The surface that the binder covered was mostly a stretch of beta strands flanked by loops, with hydrophobic side chains interspersed among charged ones. It belonged to a bacterial plasmid stabilization system protein, possibly a single domain of it, and the binder was a nanobody, numbered here sequentially along its chain. All structures and outcomes were computed, and the rankings reflect predicted interfaces rather than measured affinities.

Target sequence: MKYQVKPIKPRLSEYLNRYNLFEKWEKAKNFLANDLSHPSLNFEKIILKSTVFYSFRIDKKYRGICVLNKGRMEIILFTNHYK

Starting nanobody: QVQLQESGGGLVQTGGSLRLSCKASGRTFAINRMAWSRQAPGKQREFVASIRVFAPRAYYSGSVKGRFTVSRDNAKETVYLQMNDLKPEDSAVYYCAATVTVLLGGGFTRTDYWGRGTQVTVSS

Here is the predicted structure of the unmutated complex.
Amino acid sequence: MKYQVKPIKPRLSEYLNRYNLFEKWEKAKNFLANDLSHPSLNFEKIILKSTVFYSFRIDKKYRGICVLNKGRMEIILFTNHYK
Amino acid sequence: QVQLQESGGGLVQTGGSLRLSCKASGRTFAINRMAWSRQAPGKQREFVASIRVFAPRAYYSGSVKGRFTVSRDNAKETVYLQMNDLKPEDSAVYYCAATVTVLLGGGFTRTDYWGRGTQVTVSS
């Protein structure tokens, strides 16, 4: 199953730079585009107020949150684990 | 909020096969993963197999790998466990589980929903 990953917004790029995650994000983006089942992603459906979102790992500490719509993926935020 | 009903258990000879089914109902859109576990008398419940609902990937315990296959029919909201080359040590109550992951406050909460189980008995 393949999705076209939309360009991330500037605020998300700033986050990646701040935490030195750009190289790890590029690797995760390649898996997101080609193989959502790849074990390193730990791609997971999550629910917020009856709305479906998806989580994936960038590394052991950081995750991305995204939405899927008709073959496209939009990254909503990056986070280092909700406490 | 998620209900699970297992079926397909029974009595079978060593070397035989069985196919278990688990139908999910309720808030099935929220299910992240479905799994099979089993519990023999006097033992703790152990993981058997699981499958992710979206971008499916199957996982197996070492004791069943190569003999058991987990699969899912999305249209029927049903997960299956094909059990081949059954052995007496496979005798147990088999439980189906579904995991929902909810984002609440500052974190993820994973909730498991369990079925009532189905008995599998493998005779010598």

Every replacement was made in the nanobody. Each variant was built on, and compared with, the best design so far, called the baseline.

The first variant, A30G+R57K, changed an alanine in CDR1 that rested on target I47 and an arginine in CDR2 that rested on target P39. It ranked lower. The glycine only grazed target K45 and I47, and the lysine left P39 and hardly reached S37. Either loss of packing could have been responsible.

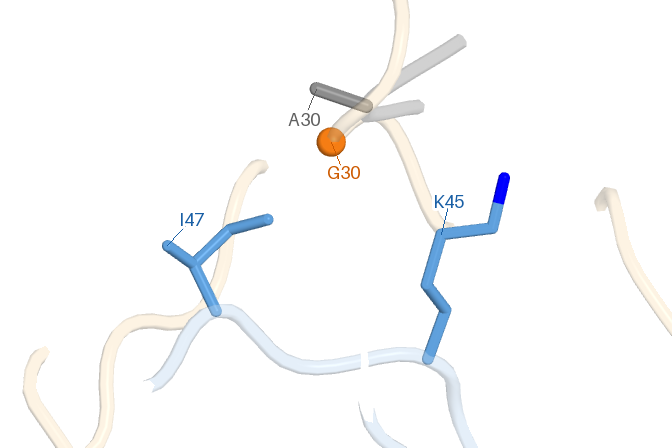
A30G beside target K45 and I47, with the old side chain in gray, the new one in orange and target residues in blue. These views use one predicted model apiece and draw its polar contacts as dashes; the text goes by what most predictions agree on, which may be fewer bonds.

F54M+R110S replaced a CDR2 ring nestled among target M1, Y3, L36, F43, Y54 and L68, along with a CDR3 arginine that formed a salt bridge to target E44. Computed binding went down. Methionine reached only target F43, K45 and Y54, and serine made no lasting contact, so hydrophobic burial and charge pairing suffered together.

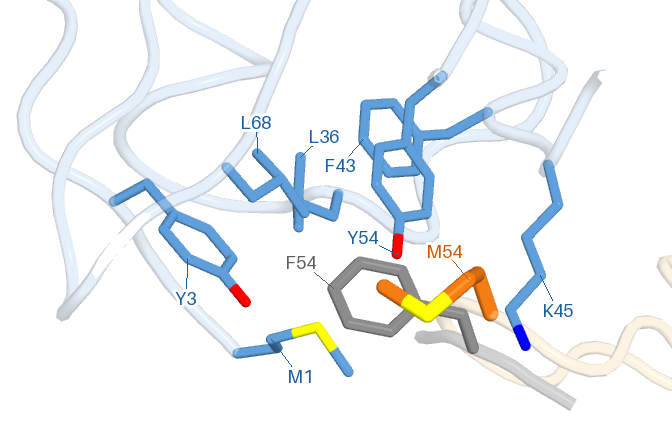
F54M among target M1, Y3, L36, F43, K45, Y54 and L68.

In T101M+G106D, both in CDR3, the threonine had hydrogen-bonded to target E44, touched I46 and paired its backbone with I47, while the glycine had skimmed target Y82 and K83. The variant came out behind in the prediction. Methionine kept the I46 and I47 contacts, and aspartate only brushed target H81. Target E44 lost its bonds to binder residues 32, 101 and 110, and the salt bridge to R110 may have been the costliest loss.

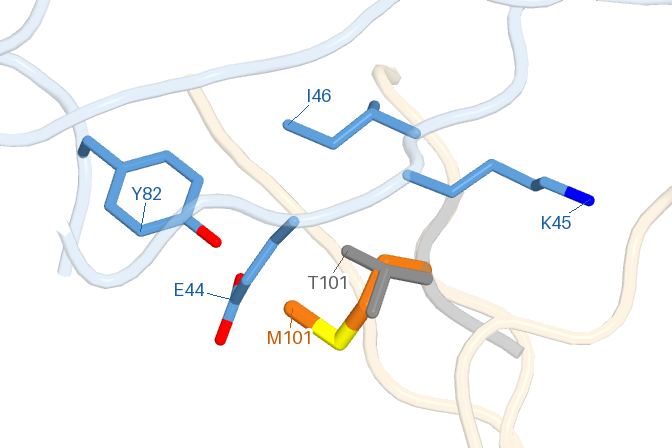
T101M near target E44, K45, I46 and Y82.

F29A removed a CDR1 ring that lay against target I47 and V52, at a position whose backbone bonded to target K45. It ranked far lower, and the complex could no longer be placed reliably. Alanine was probably too small to cover that hydrophobic patch.

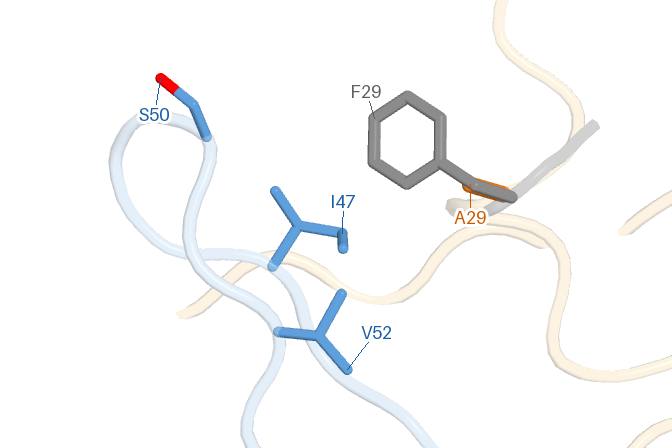
F29A beside target I47, S50 and V52.

F54E put a carboxylate in place of the ring held in the target's pocket around L36 and F43. Computed binding fell. Glutamate touched target Y54 and formed a salt bridge with K45 but abandoned the rest of the pocket. The charge pair apparently could not repay the lost nonpolar contact.

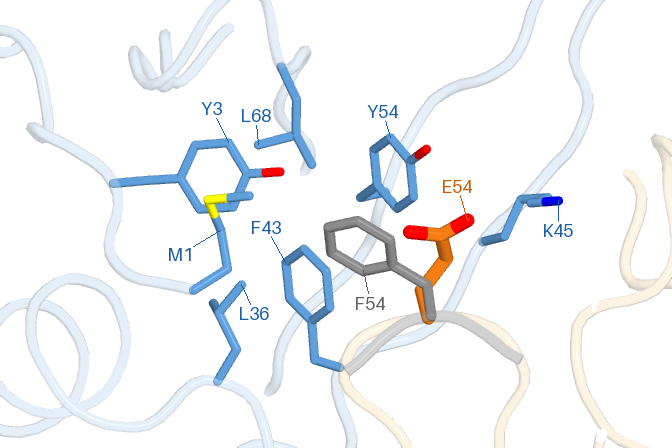
F54E among target M1, Y3, L36, F43, K45, Y54 and L68.

A55P changed a CDR2 alanine that sat against target L36 and S37. The variant ranked higher and became the baseline. Proline kept those contacts and added target F43, although binder N32 and T101 lost their hydrogen bonds to target E44. Its ring probably supplied extra nonpolar surface and may have stiffened the loop.

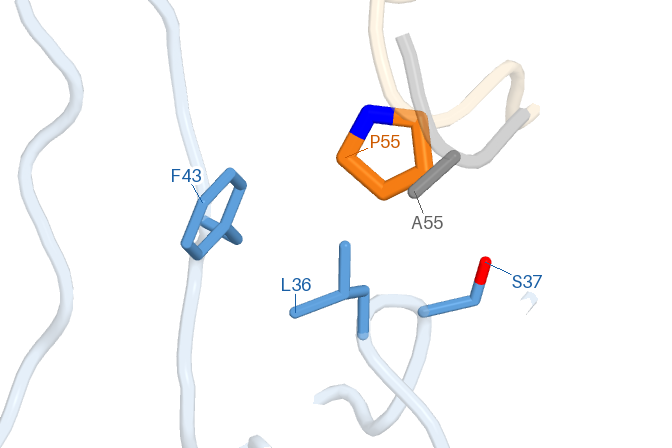
A55P against target L36, S37 and F43.

F54L+F108M exchanged the pocket phenylalanine and another in CDR3, which then touched target I46, S55, H81 and Y82. The pair came out behind in the prediction. Leucine retained only target M1, F43 and Y54, and methionine touched just R63. Binder N32 and T101 regained their bonds to target E44, but these seemed a poor trade for the coverage of broad aromatic rings.

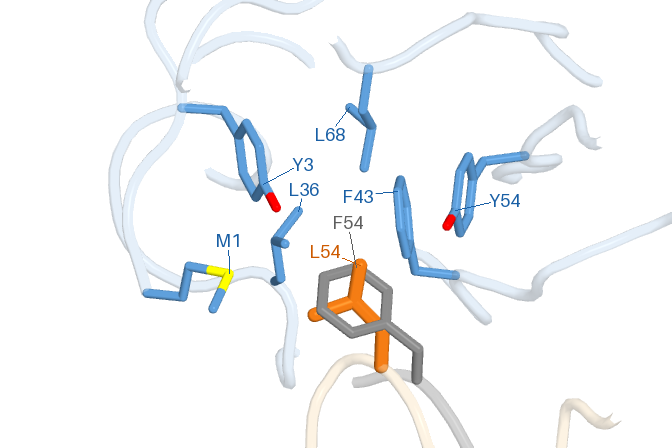
F54L among target M1, Y3, L36, F43, Y54 and L68.

F54L+P55T altered the pocket ring together with the proline lying on target L36, S37 and F43. Computed binding dropped sharply, and no dependable binding geometry emerged. These neighbors shared one hydrophobic patch, so changing both may have left CDR2 without an anchor.

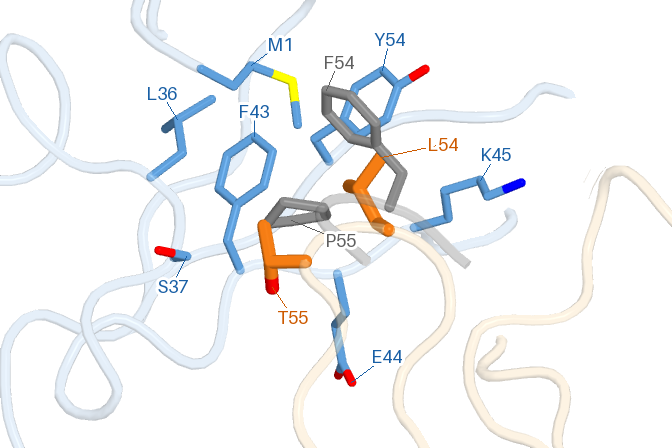
F54L+P55T near target M1, L36, S37, F43, E44, K45 and Y54.

P55Y+R57Q replaced the same proline and the arginine, which by then hydrogen-bonded to the backbone of target S37. This variant ranked much lower, with its position on the target uncertain. Tyrosine might have been too bulky or glutamine too short, but there were no trustworthy contacts to decide by.

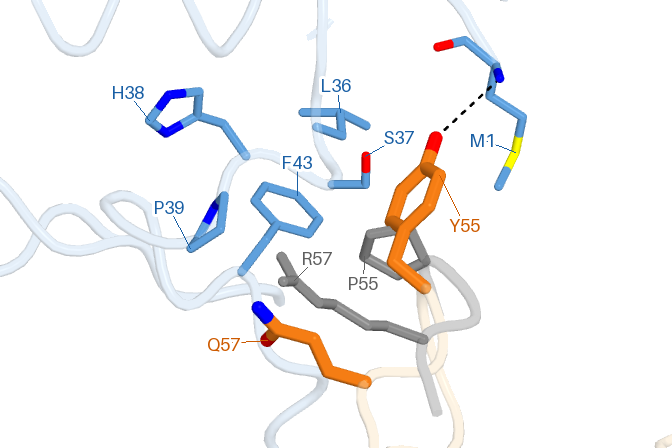
P55Y+R57Q near target M1, L36, S37, H38, P39 and F43.

V53Y enlarged a CDR2 valine that only grazed target K45. It came out behind in the prediction. Tyrosine found no stable partner, while binder N32 and T101 recovered their bonds to target E44. The contacts did not explain the decline.

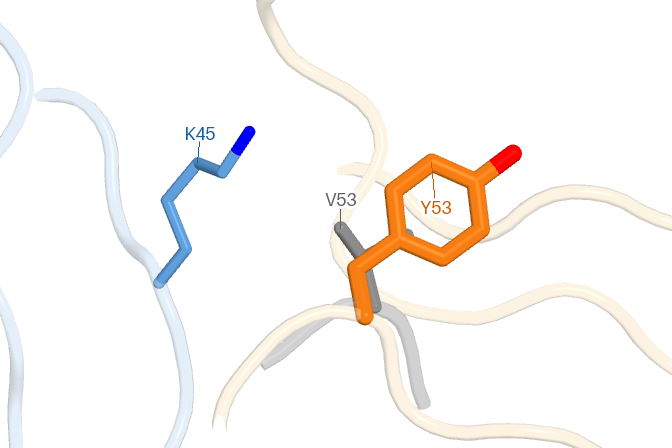
V53Y near target K45.

F29K put a charged, flexible chain where the ring had covered target I47 and V52. Computed binding went down. The backbone bond to target K45 survived, but the packing vanished, as did the backbone bond from binder I31 to K45. Lysine seemed a poor match for this nonpolar patch.

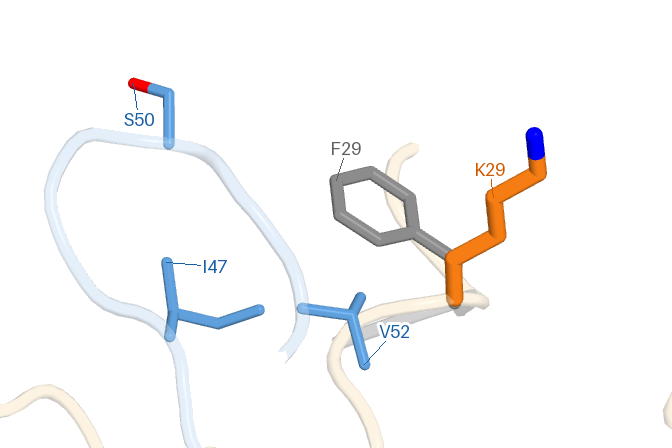
F29K beside target I47, S50 and V52.

V53E+F54W changed the valine at the edge of target K45 and the phenylalanine in the adjoining pocket. The variant ranked far lower and had no reliably predicted placement. Tryptophan may have been too large for the pocket, though the glutamate could equally have disturbed the loop.

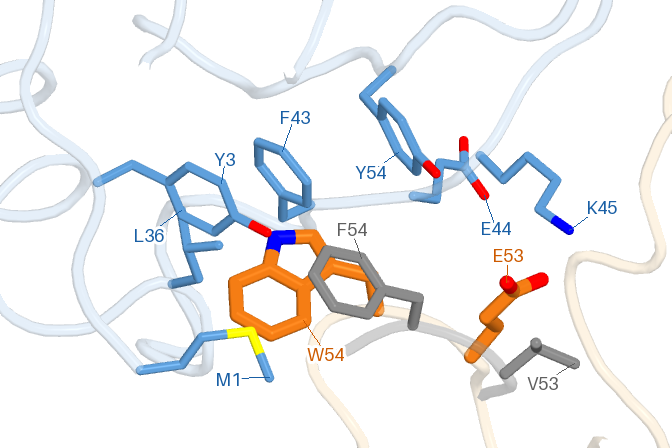
V53E+F54W laid onto the baseline's pose, with target M1, Y3, L36, F43, E44, K45 and Y54.

L103F+G106N changed a CDR3 leucine that touched target I46, L48 and I65 and paired its backbone with I47, plus the glycine, then skimming target H81. The combination came out ahead in the prediction and was carried forward. Phenylalanine gave up I46, kept the other contacts and extended to target L77 and T79, while asparagine met K83. Fuller coverage of the hydrophobic strand face was a plausible reason, though neither replacement was tested alone.

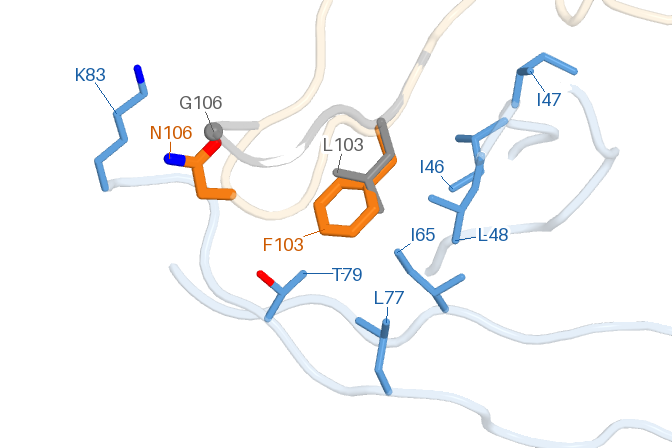
L103F+G106N with target I46, I47, L48, I65, L77, T79 and K83.

F29L+F54L substituted leucine for both the ring on target I47 and V52 and the ring in the pocket. Computed binding fell steeply. Binder L29 kept only its backbone bond to target K45, and binder L54 missed target Y3, L36 and L68. Hydrophobicity alone appeared insufficient, with the reach and flat shape of a ring probably also mattering.

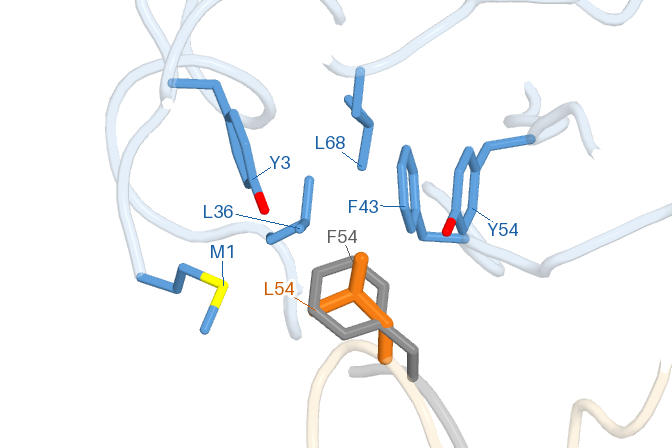
F54L among target M1, Y3, L36, F43, Y54 and L68.

T101R replaced the threonine that lay against target I46 and paired its backbone with I47. It ranked about level, and the baseline stayed. Arginine kept the backbone pairing and formed a salt bridge with target E44, but it left I46, and binder F29 slipped off target V52. Gains and losses may have canceled.

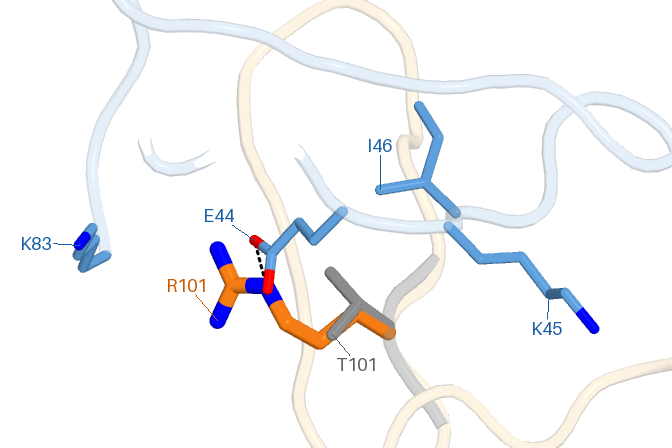
T101R near target E44, K45, I46 and K83.

R52Y+L104E changed a CDR2 arginine that hydrogen-bonded to target N42 and the backbone of F43, and a CDR3 leucine with no lasting target contact. Computed binding went up, and both replacements joined the baseline. Tyrosine lay against target E44, binder R57 took over the bond to the F43 backbone, and binder N32 bonded to E44 again. Glutamate stayed clear of the target, so the rearrangement around tyrosine was the likelier cause, though it was not isolated.

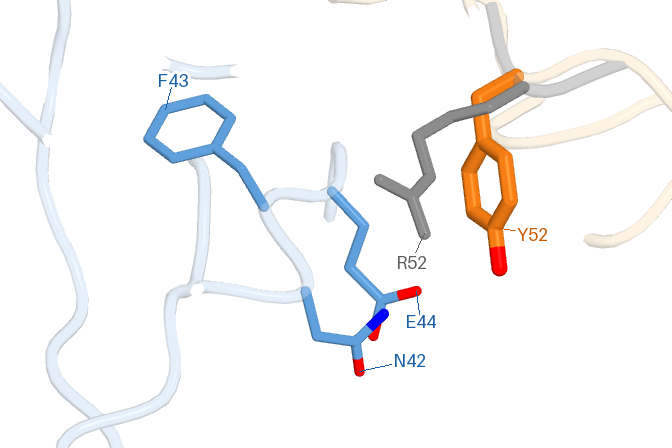
R52Y near target N42, F43 and E44.

G107R added a long side chain at a CDR3 position that had made no consistent contact. The variant ranked higher and became the baseline. Arginine lay against target K83. Since both were positive, any benefit presumably came from contact between their aliphatic portions, or from a less flexible loop once glycine was gone.

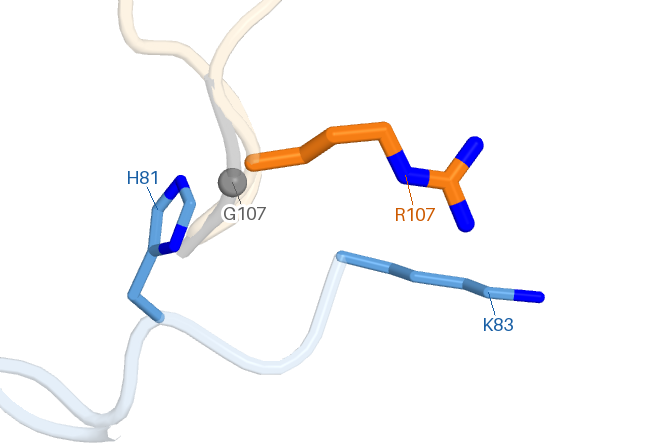
G107R near target H81 and K83.

N32V+F54L replaced the pocket ring and a CDR1 asparagine that hydrogen-bonded to target E44 and the backbone of K45. It came out far behind in the prediction, without a credible docked arrangement. Valine could not make those side-chain bonds, which may have compounded the poorer pocket filling seen earlier with leucine.

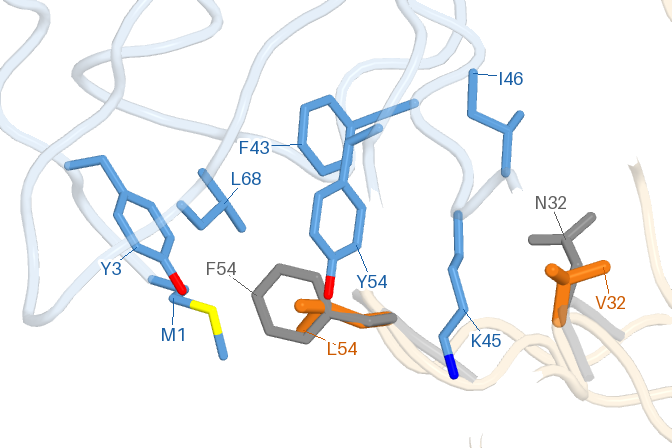
N32V+F54L with target M1, Y3, F43, K45, I46, Y54 and L68.

P55Y+T101M changed the proline on target L36, S37 and F43 and the threonine on target I46. Computed binding dropped a long way. Methionine preserved the threonine's contacts, whereas tyrosine gained a bond to the F43 backbone but left L36. Binder F54 also lost target Y3, and CDR1 loosened around target K45. This suggested that tyrosine displaced its neighbors, although methionine could have contributed.

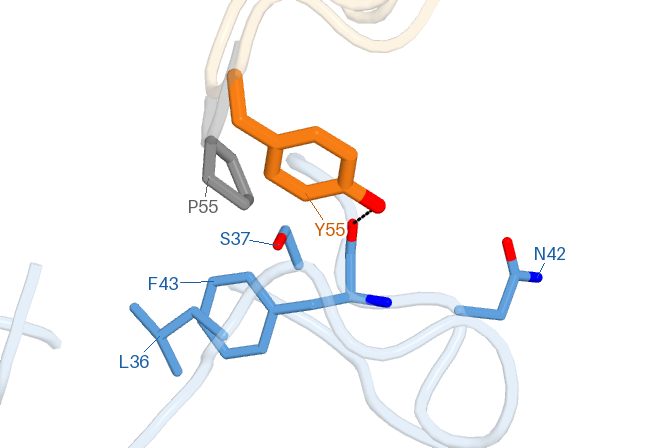
P55Y near target L36, S37, N42 and F43.

The best design overall was the baseline reached with G107R, carrying R52Y+A55P+L103F+L104E+G106N+G107R. It ranked far higher than the starting nanobody, and its interface was predicted with confidence.

Final nanobody: QVQLQESGGGLVQTGGSLRLSCKASGRTFAINRMAWSRQAPGKQREFVASIYVFPPRAYYSGSVKGRFTVSRDNAKETVYLQMNDLKPEDSAVYYCAATVTVFEGNRFTRTDYWGRGTQVTVSS

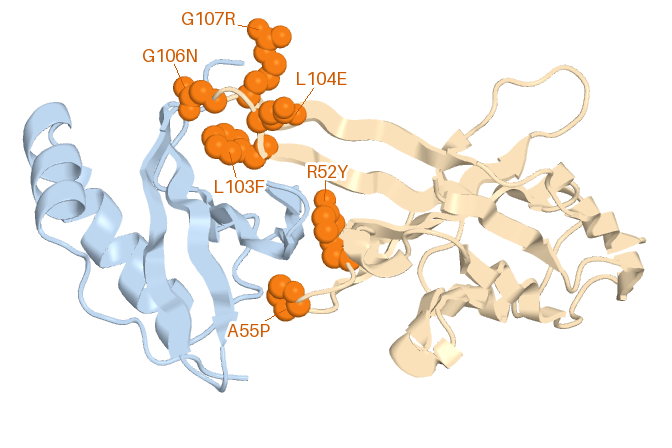
The final complex, with the target in pale blue, the binder in pale orange and side chains that differ from the start as orange spheres.

The predictions favored a binder that covered the target's hydrophobic patches with well-fitted rings. Binder F29 lay over target I47 and V52, and binder F54 filled the pocket of target Y3, L36, F43, Y54 and L68, with a compact proline beside it at position 55. With less direct evidence, they favored binder F103 across target L48, I65, L77 and T79, and binder F108 around target I46 and R63.

Between these patches, the favored design bonded to target K45 and I47 through the backbone and met target E44 with binder N32, R110 and Y52. At the rim, a long side chain at binder position 107 helped, apparently by reaching target K83, while position 101 accepted threonine or arginine. The changes to avoid were shrinking or charging the rings at 29 and 54, placing tyrosine at 53 or probably at 55, and giving up hydrophobic packing for an extra polar bond.